Substitutions in a minibinder against a Streptomyces YunG family protein

A lone tryptophan sits in a loop at the target site, just ahead of a helix bearing leucines, aspartates and arginines. Nearby, a strand offers its backbone for pairing. The target is a YunG family protein from Streptomyces, possibly just one domain of it, and the binder has 63 residues. All structures and binding outcomes here are computational estimates, and none has been measured.

Target sequence: MLAPVTITWNLLDLDRALRASWAADTSSPDYQTEWVPDNPAWGHCDITALIVNDLFGGDLVVGEVHLDGEQHGYHWWNRLPNGVELDLTREQFLRGELVGAARVVERPPGPLPRRWDEYLLLRTRVAARLGELPEPA

Starting binder: MKIKIGDVDIEIEETDDDENKIIISIRYNDEGPRIYVKIRNKGKTEDEIREIILSVILLIITR

Structure prediction before any mutation:
Amino acid sequence: MLAPVTITWNLLDLDRALRASWAADTSSPDYQTEWVPDNPAWGHCDITALIVNDLFGGDLVVGEVHLDGEQHGYHWWNRLPNGVELDLTREQFLRGELVGAARVVERPPGPLPRRWDEYLLLRTRVAARLGELPEPA
Amino acid sequence: MKIKIGDVDIEIEETDDDENKIIISIRYNDEGPRIYVKIRNKGKTEDEIREIILSVILLIITR
């Protein structure tokens, strides 16, 4: 049973809070030099998926990003417990990137070895906008 | 299928890919970023699919 955190927001509130919280300092170090305010989701798919997983449970999904026949990294999103896939960062891809080879990944427990500082910062910003967030399961 | 609830536009489309997917794309104020939701409908009855679609819509618009 989850802690008694009362949620007063919906998915649109979450999307708005995320978009307002995404910044250069939370974007992936591999992509930060390309981050611009007009594409705030850029470099945020992994830590956004972690926060969505905190809130809704389920699994992570990872796919390969391809542009012009070359792989240009990975894209992360969510599969919710009811099997619905949710992707809040797919619009970051403005150059015709294709995402394929998707597979489901169970969220590892505890702090992750990469992106954890950015995840904590983003989570703090989202909580400041939405109120206290449920702890990860 | 297209649904408008307040300032929220919801578009529901079936794709012709190998999994018979339903894609729900959501945006607010006719422009702005799209949220994508994908439902794999293979092996599901029409009633199950309607319940899943309704649950997505409720997640979007209710608190």

At the start, the binder's fourth strand pairs with target Glu85 and Asp87, while its helix meets target Leu11, Leu12, Phe56 and Val84. Each step changes the binder and is compared with the current lead, the best design up to that point.

1. With Gly32Pro, the modelled interaction gets stronger, and the substitution is kept. Neither residue holds a steady target contact from this loop position. Nearby, binder Ile35 gains target Leu11, and binder Arg34 replaces Pro33 against target Arg19. Proline may stiffen the approach to the fourth strand.

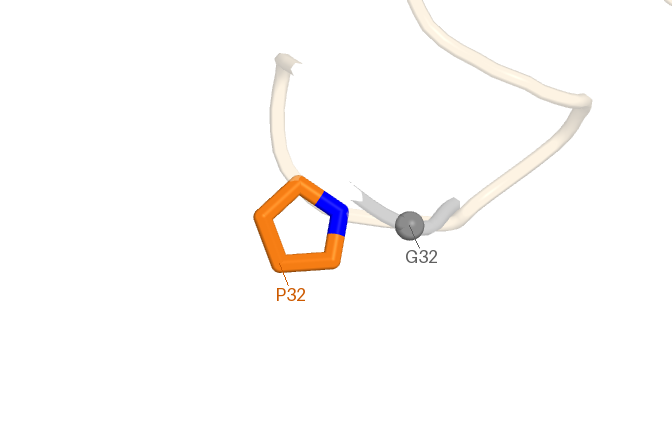
Gly32Pro, overlaid on the new pose with no target residue near enough to draw; close-ups show old side chains in gray, new ones in orange and target residues in blue. In every panel, a dashed line is a polar contact in that particular model; the description keeps to bonds found in a majority of the models.

2. Ile60Val with Thr62Glu comes out ahead in the prediction, and both are carried forward. In the helix, valine keeps isoleucine's contact with target Leu12 and its backbone hydrogen bond to target Asn10. Loop position 62 only grazes that asparagine before and after. The contacts explain little, and neither substitution can be credited alone.

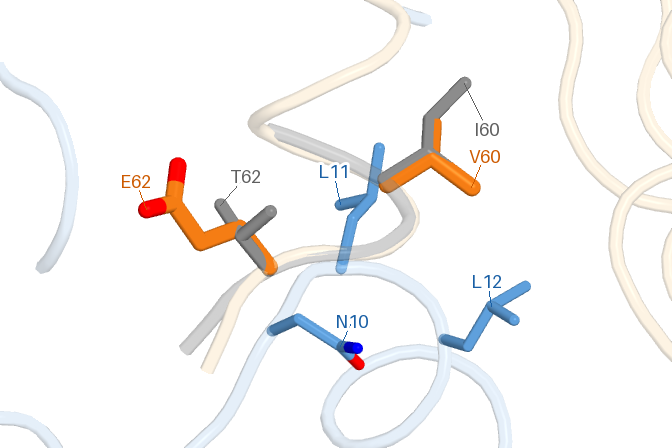
Ile60Val and Thr62Glu with target Asn10, Leu11 and Leu12.

3. Pro33Ser is computed to be unfavorable and is dropped. Proline has no steady target contact in this loop, whereas serine hydrogen-bonds to target Arg19, and binder Glu31 gains a salt bridge to target Arg16. However, binder Tyr28 loses its hydrogen bond to target Asp15, and binder Arg34 leaves Arg19. The new polar contacts may not repay the loss of loop rigidity.

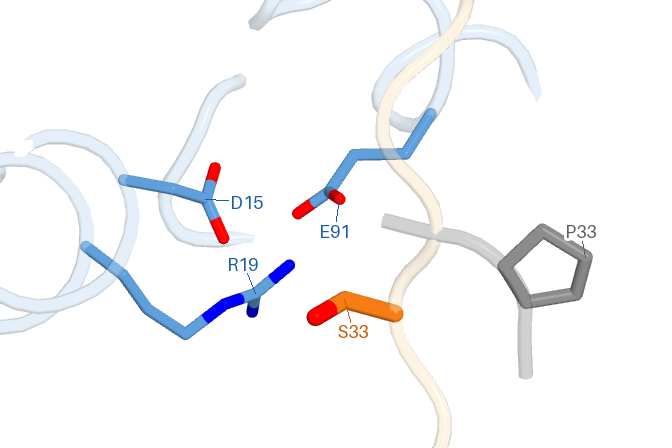
Pro33Ser, overlaid on the new pose, with target Asp15, Arg19 and Glu91.

4. Ile35Trp with Arg63His falls far behind in the prediction, so neither is kept. In the current lead, strand residue Ile35 nestles against target Leu11, Asp15 and Leu88, and the terminal Arg63 touches target Asn10 and forms a salt bridge with target Asp13. The variant cannot be placed reliably on the target, leaving no new contacts to compare.

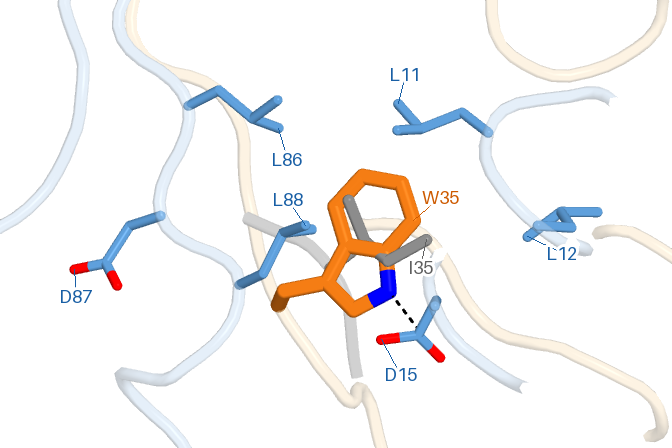
Ile35Trp with target Leu11, Leu12, Asp15 and Leu88.

5. Ile35Trp alone is expected to be a much weaker binder and is discarded. Again the binding position is uncertain, so tryptophan is enough to cause a setback like that in step 4. Its indole is probably too bulky for the space isoleucine fills between target Leu11 and Leu88.

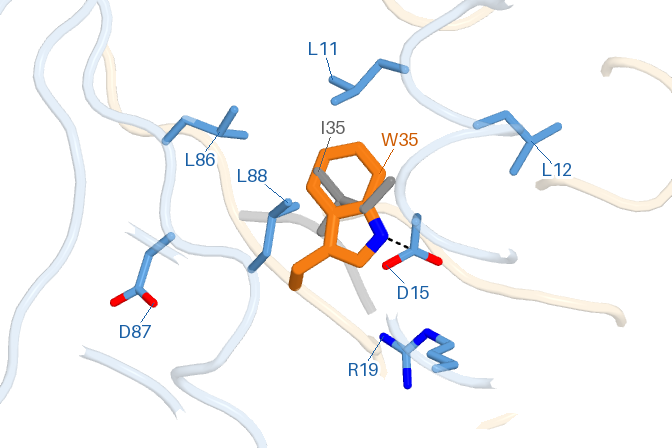
Ile35Trp with target Leu11, Asp15, Arg19 and Leu88.

6. Val37Phe makes the modelled interaction stronger and joins the current lead. From the fourth strand, valine only brushes target Val84, Glu85 and Leu86. Phenylalanine settles against target Leu11, Val84 and Leu86, while binder Ile39 also gains Val84. The ring appears to fill a hydrophobic space that valine is too short to reach into.

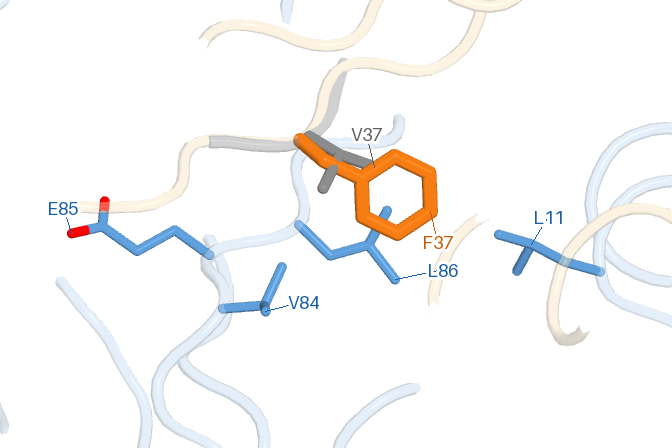
Val37Phe with target Leu11, Val84, Glu85 and Leu86.

7. Tyr36His with Arg63Asn leaves the prediction essentially level, and the current lead stays. Histidine preserves the backbone pairing with target Asp87 but gives up tyrosine's contact with target Arg90. Asparagine loses the salt bridge to target Asp13 and only skims target Thr8, Trp9 and Asn10, though it also removes a positive charge near target Arg16. The lost contacts may be dispensable, or the effects may offset each other.

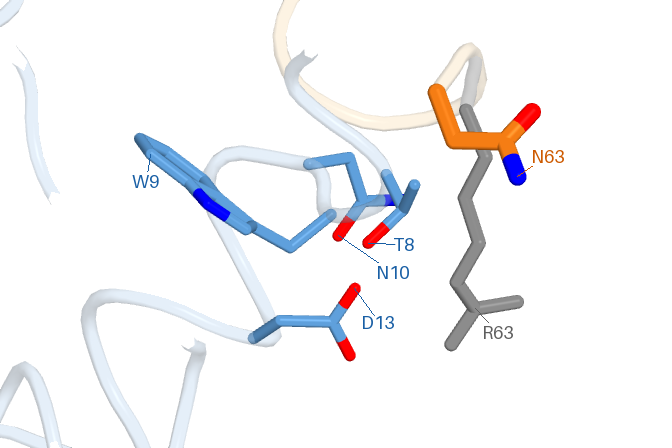
Arg63Asn with target Thr8, Trp9, Asn10 and Asp13.

8. Phe37Ala with Glu62Asp comes out behind in the prediction and is set aside. Alanine surrenders the ring's close fit against target Leu11, Val84 and Leu86, while position 62 remains marginal to target Asn10. Given step 6, the emptied hydrophobic space is the likelier cause, although it is not isolated here.

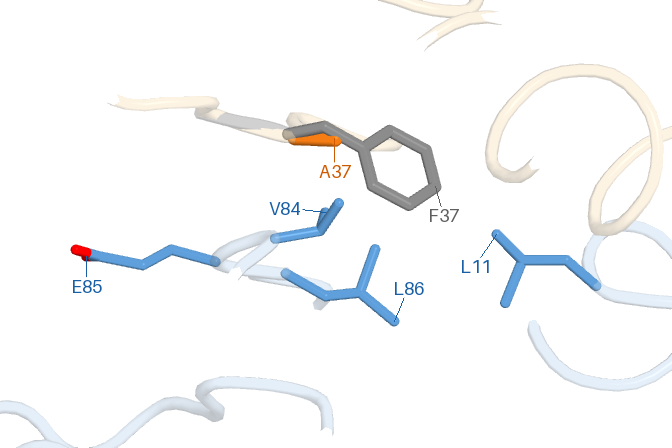
Phe37Ala with target Leu11, Val84, Glu85 and Leu86.

9. Under Tyr36Ala, the modelled interaction gets weaker, so tyrosine stays. Both the contact with target Arg90 and the backbone pairing with target Asp87 disappear. Histidine kept that pairing without Arg90 in step 7, which suggests that strand alignment matters more. Alanine, a poorer strand former, may support it less well.

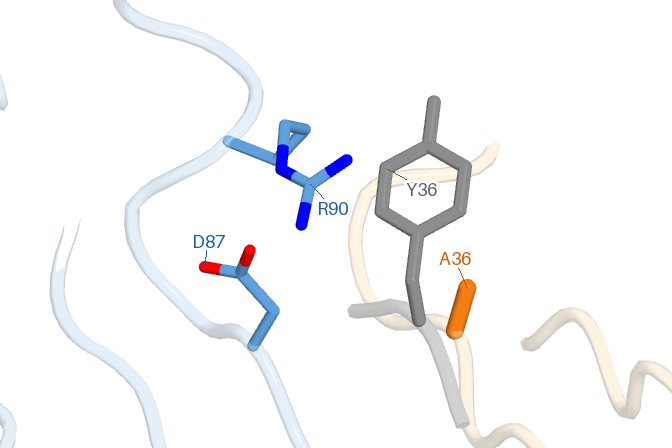
Tyr36Ala with target Asp87 and Arg90.

10. Leu59Phe is computed to be favorable and is carried forward. This helix position keeps its contacts with target Leu11 and Phe56 and now reaches target Leu80. The backbone hydrogen bond to Leu11 is lost, so broader hydrophobic coverage seems to outweigh it.

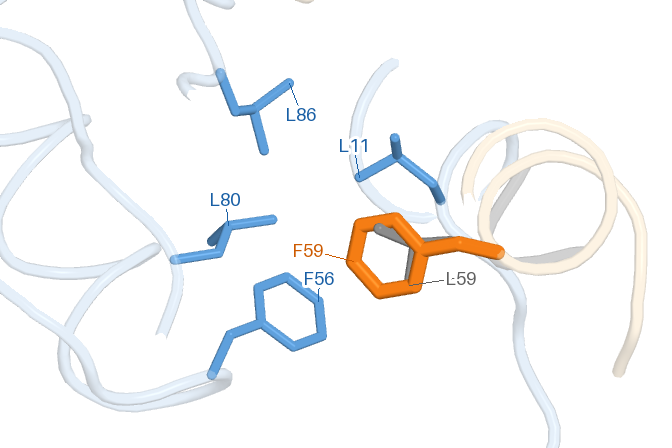
Leu59Phe with target Leu11, Phe56, Leu80 and Leu86.

11. Glu19Asp with Pro33Ser is expected to give a weaker binder, and both are dropped. Binder loop position 19 has no steady target contact either way. Serine rests against target Arg19, whereas proline only grazes target Glu91. As in step 3, an added contact does not help, consistent with proline's value lying in loop shape.

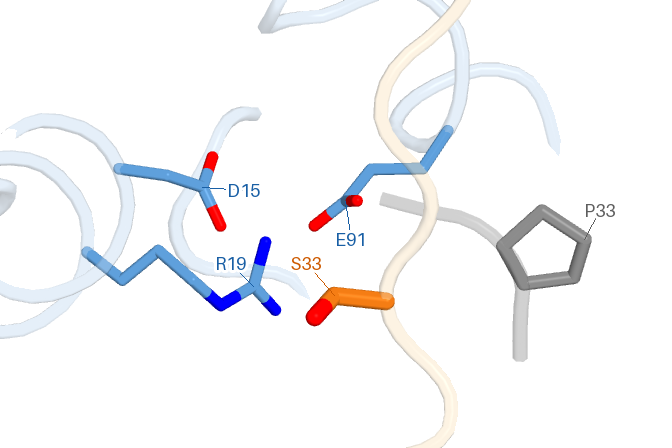
Pro33Ser, overlaid on the new pose, with target Asp15, Arg19 and Glu91.

12. Ile23Val makes no appreciable difference to the prediction and is not adopted. Neither side chain engages the target steadily from the third strand, and both are branched hydrophobic residues well suited to a sheet.

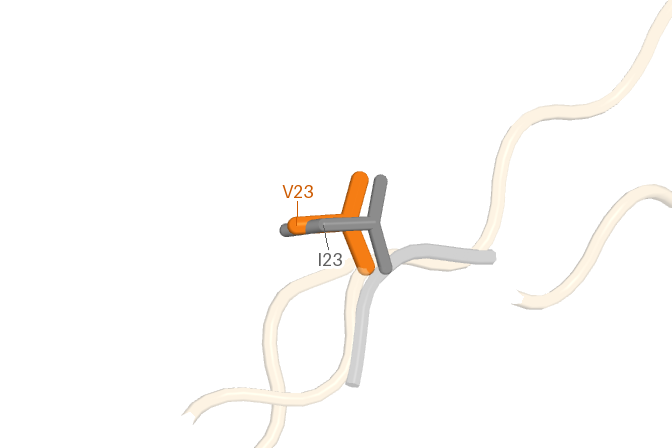
Ile23Val, with no target residue close enough to draw.

13. With Val60Ser, the modelled interaction gets much weaker, and the substitution is rejected. Valine lies against target Leu12, but serine merely brushes target Trp9, and the binder shifts position. Binder Phe59 loses target Leu80, and binder Ile61 loses its backbone hydrogen bond to target Asn10, while binder Val56 and Ile57 find new contacts. A small polar side chain probably cannot anchor the helix on Leu12 as valine or isoleucine does.

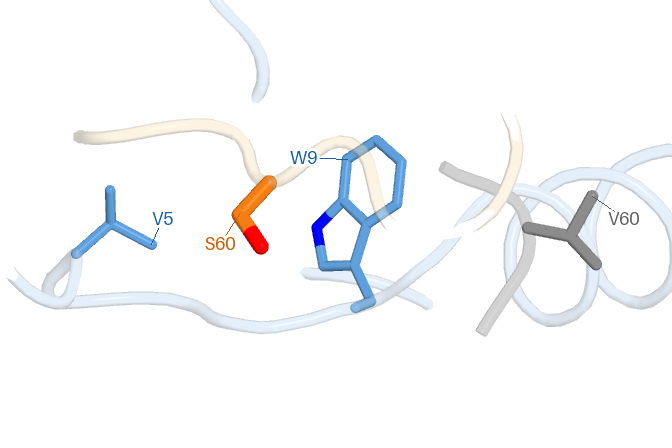
Val60Ser, overlaid on the new pose, with target Val5 and Trp9.

14. Asp18Pro with Ile61Leu comes out about even in the prediction, so neither is retained. Loop position 18 makes no steady target contact before or after. Helix position 61 hydrogen-bonds to target Asn10 through its backbone, which leucine offers just as isoleucine does.

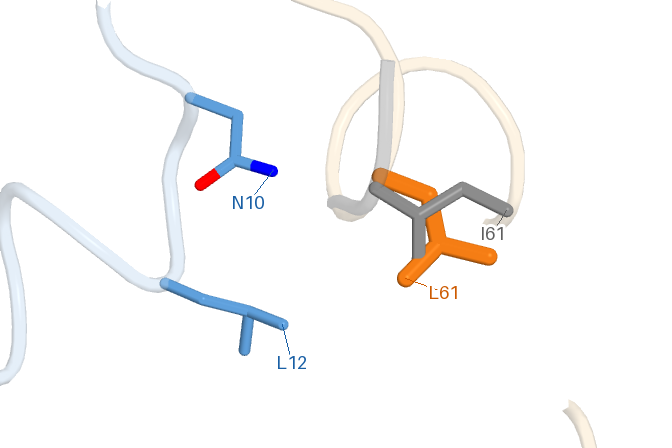
Ile61Leu with target Asn10 and Leu12.

15. Phe37Asn with Val60Ile is computed to be strongly unfavorable and is discarded. The current lead has Phe37 against target Leu11, Val84 and Leu86, and Val60 against target Leu12, but the variant has no dependable binding position. Since the starting design accommodates Ile60, suspicion falls on putting a polar amide into the hydrophobic patch, though the pair cannot settle this.

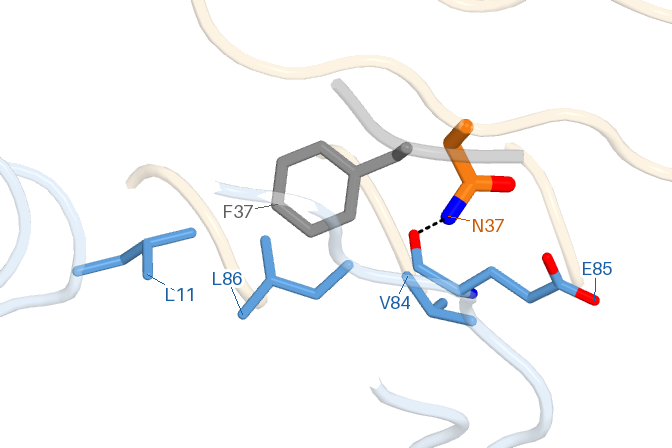
Phe37Asn with target Leu11, Val84, Glu85 and Leu86.

16. Tyr28Phe leaves the modelled interaction about as strong as before, and tyrosine is retained. The loop's ring still lies on target Leu12, but removing the hydroxyl ends the hydrogen bond to target Asp15. Binder Val8 also gains Leu12. That hydrogen bond seems to add little, perhaps because water competes for it.

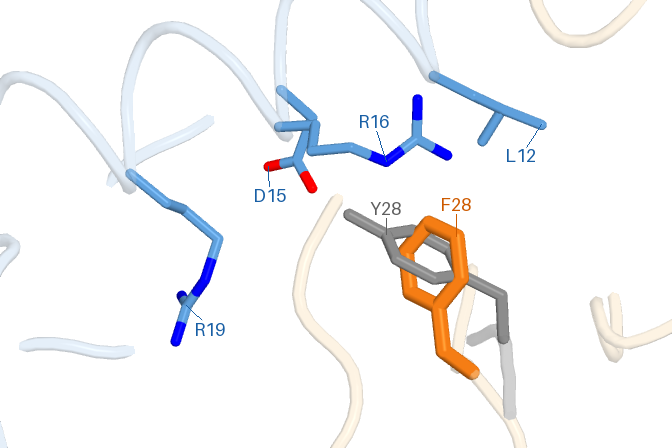
Tyr28Phe with target Leu12, Asp15, Arg16 and Arg19.

17. Arg34Met is computed to be roughly neutral and is not taken up. At the start of the fourth strand, methionine keeps the contact with target Arg19 while removing the like charge beside it. Binder Tyr28 also settles against target Asp15. Any repulsion between the arginines appears to cost little.

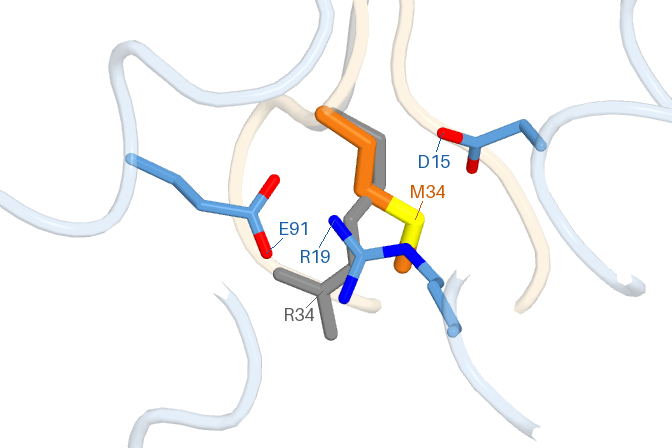
Arg34Met with target Asp15, Arg19 and Glu91.

18. Tyr28Phe with Ile61Leu finishes level in the prediction, leaving the current lead in place. Phe28 keeps target Leu12 but loses the hydrogen bond to target Asp15, which now forms a salt bridge with binder Arg34. Leu61 preserves the backbone bond to target Asn10. This agrees with steps 14 and 16.

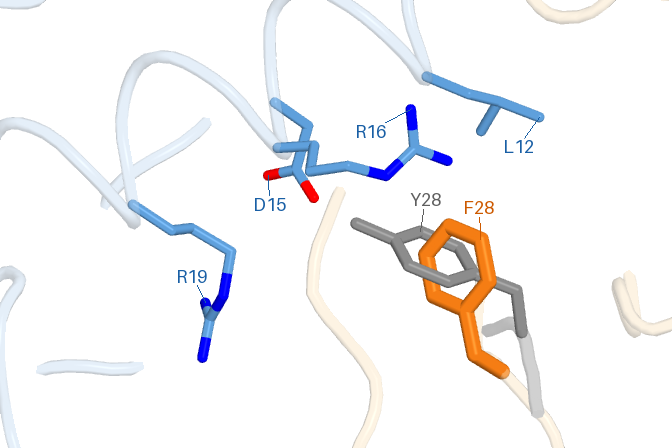
Tyr28Phe with target Leu12, Asp15, Arg16 and Arg19.

19. Asp18Pro with Asp30Ala comes out ahead in the prediction, and both are kept. Neither loop position contacts the target steadily, before or after. Binder Tyr28 gains contact with target Asp15, and binder Arg63 leaves target Thr8, which hardly explains the result. Asp18Pro brought no gain in the step 14 pair, hinting at Asp30Ala, but that substitution is never tested alone.

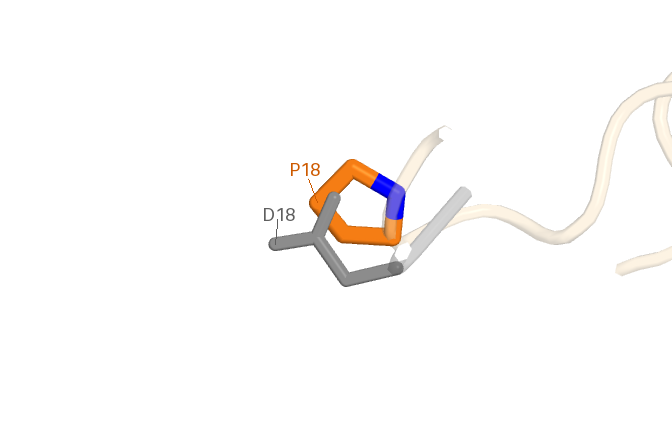
Asp18Pro, with no target residue close enough to draw.

The best design overall comes from step 19 and carries Asp18Pro, Asp30Ala, Gly32Pro, Val37Phe, Leu59Phe, Ile60Val and Thr62Glu. It is expected to be a much stronger binder than the start, and its interface is predicted with confidence.

Final binder: MKIKIGDVDIEIEETDDPENKIIISIRYNAEPPRIYFKIRNKGKTEDEIREIILSVILFVIER

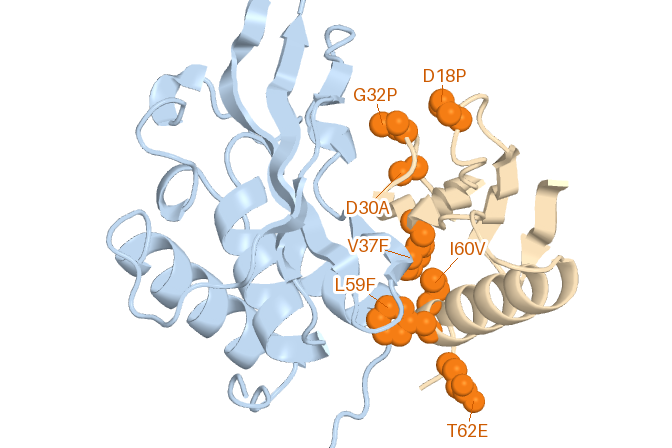
The final complex, with the target in pale blue, the binder in pale orange and side chains that differ from the start as orange spheres.

The predictions favor a binder that covers the hydrophobic surface around target Leu11 while pairing its strand with target Glu85 and Asp87. On the binder, that means phenylalanine at 37 for target Val84 and Leu86, phenylalanine at 59 for target Phe56 and Leu80, and a compact aliphatic side chain such as isoleucine at 35. Position 60 needs a branched hydrophobic residue against target Leu12, and position 36 a residue that preserves strand pairing, as tyrosine and histidine do. Prolines are favored at 32 and 33, while the Tyr28 hydroxyl and Arg34 charge appear optional.

The predictions argue against tryptophan at 35, alanine at 36 and serine at 33 or 60. Small or polar residues at 37 are also best avoided, though the evidence against alanine and asparagine there comes from paired substitutions.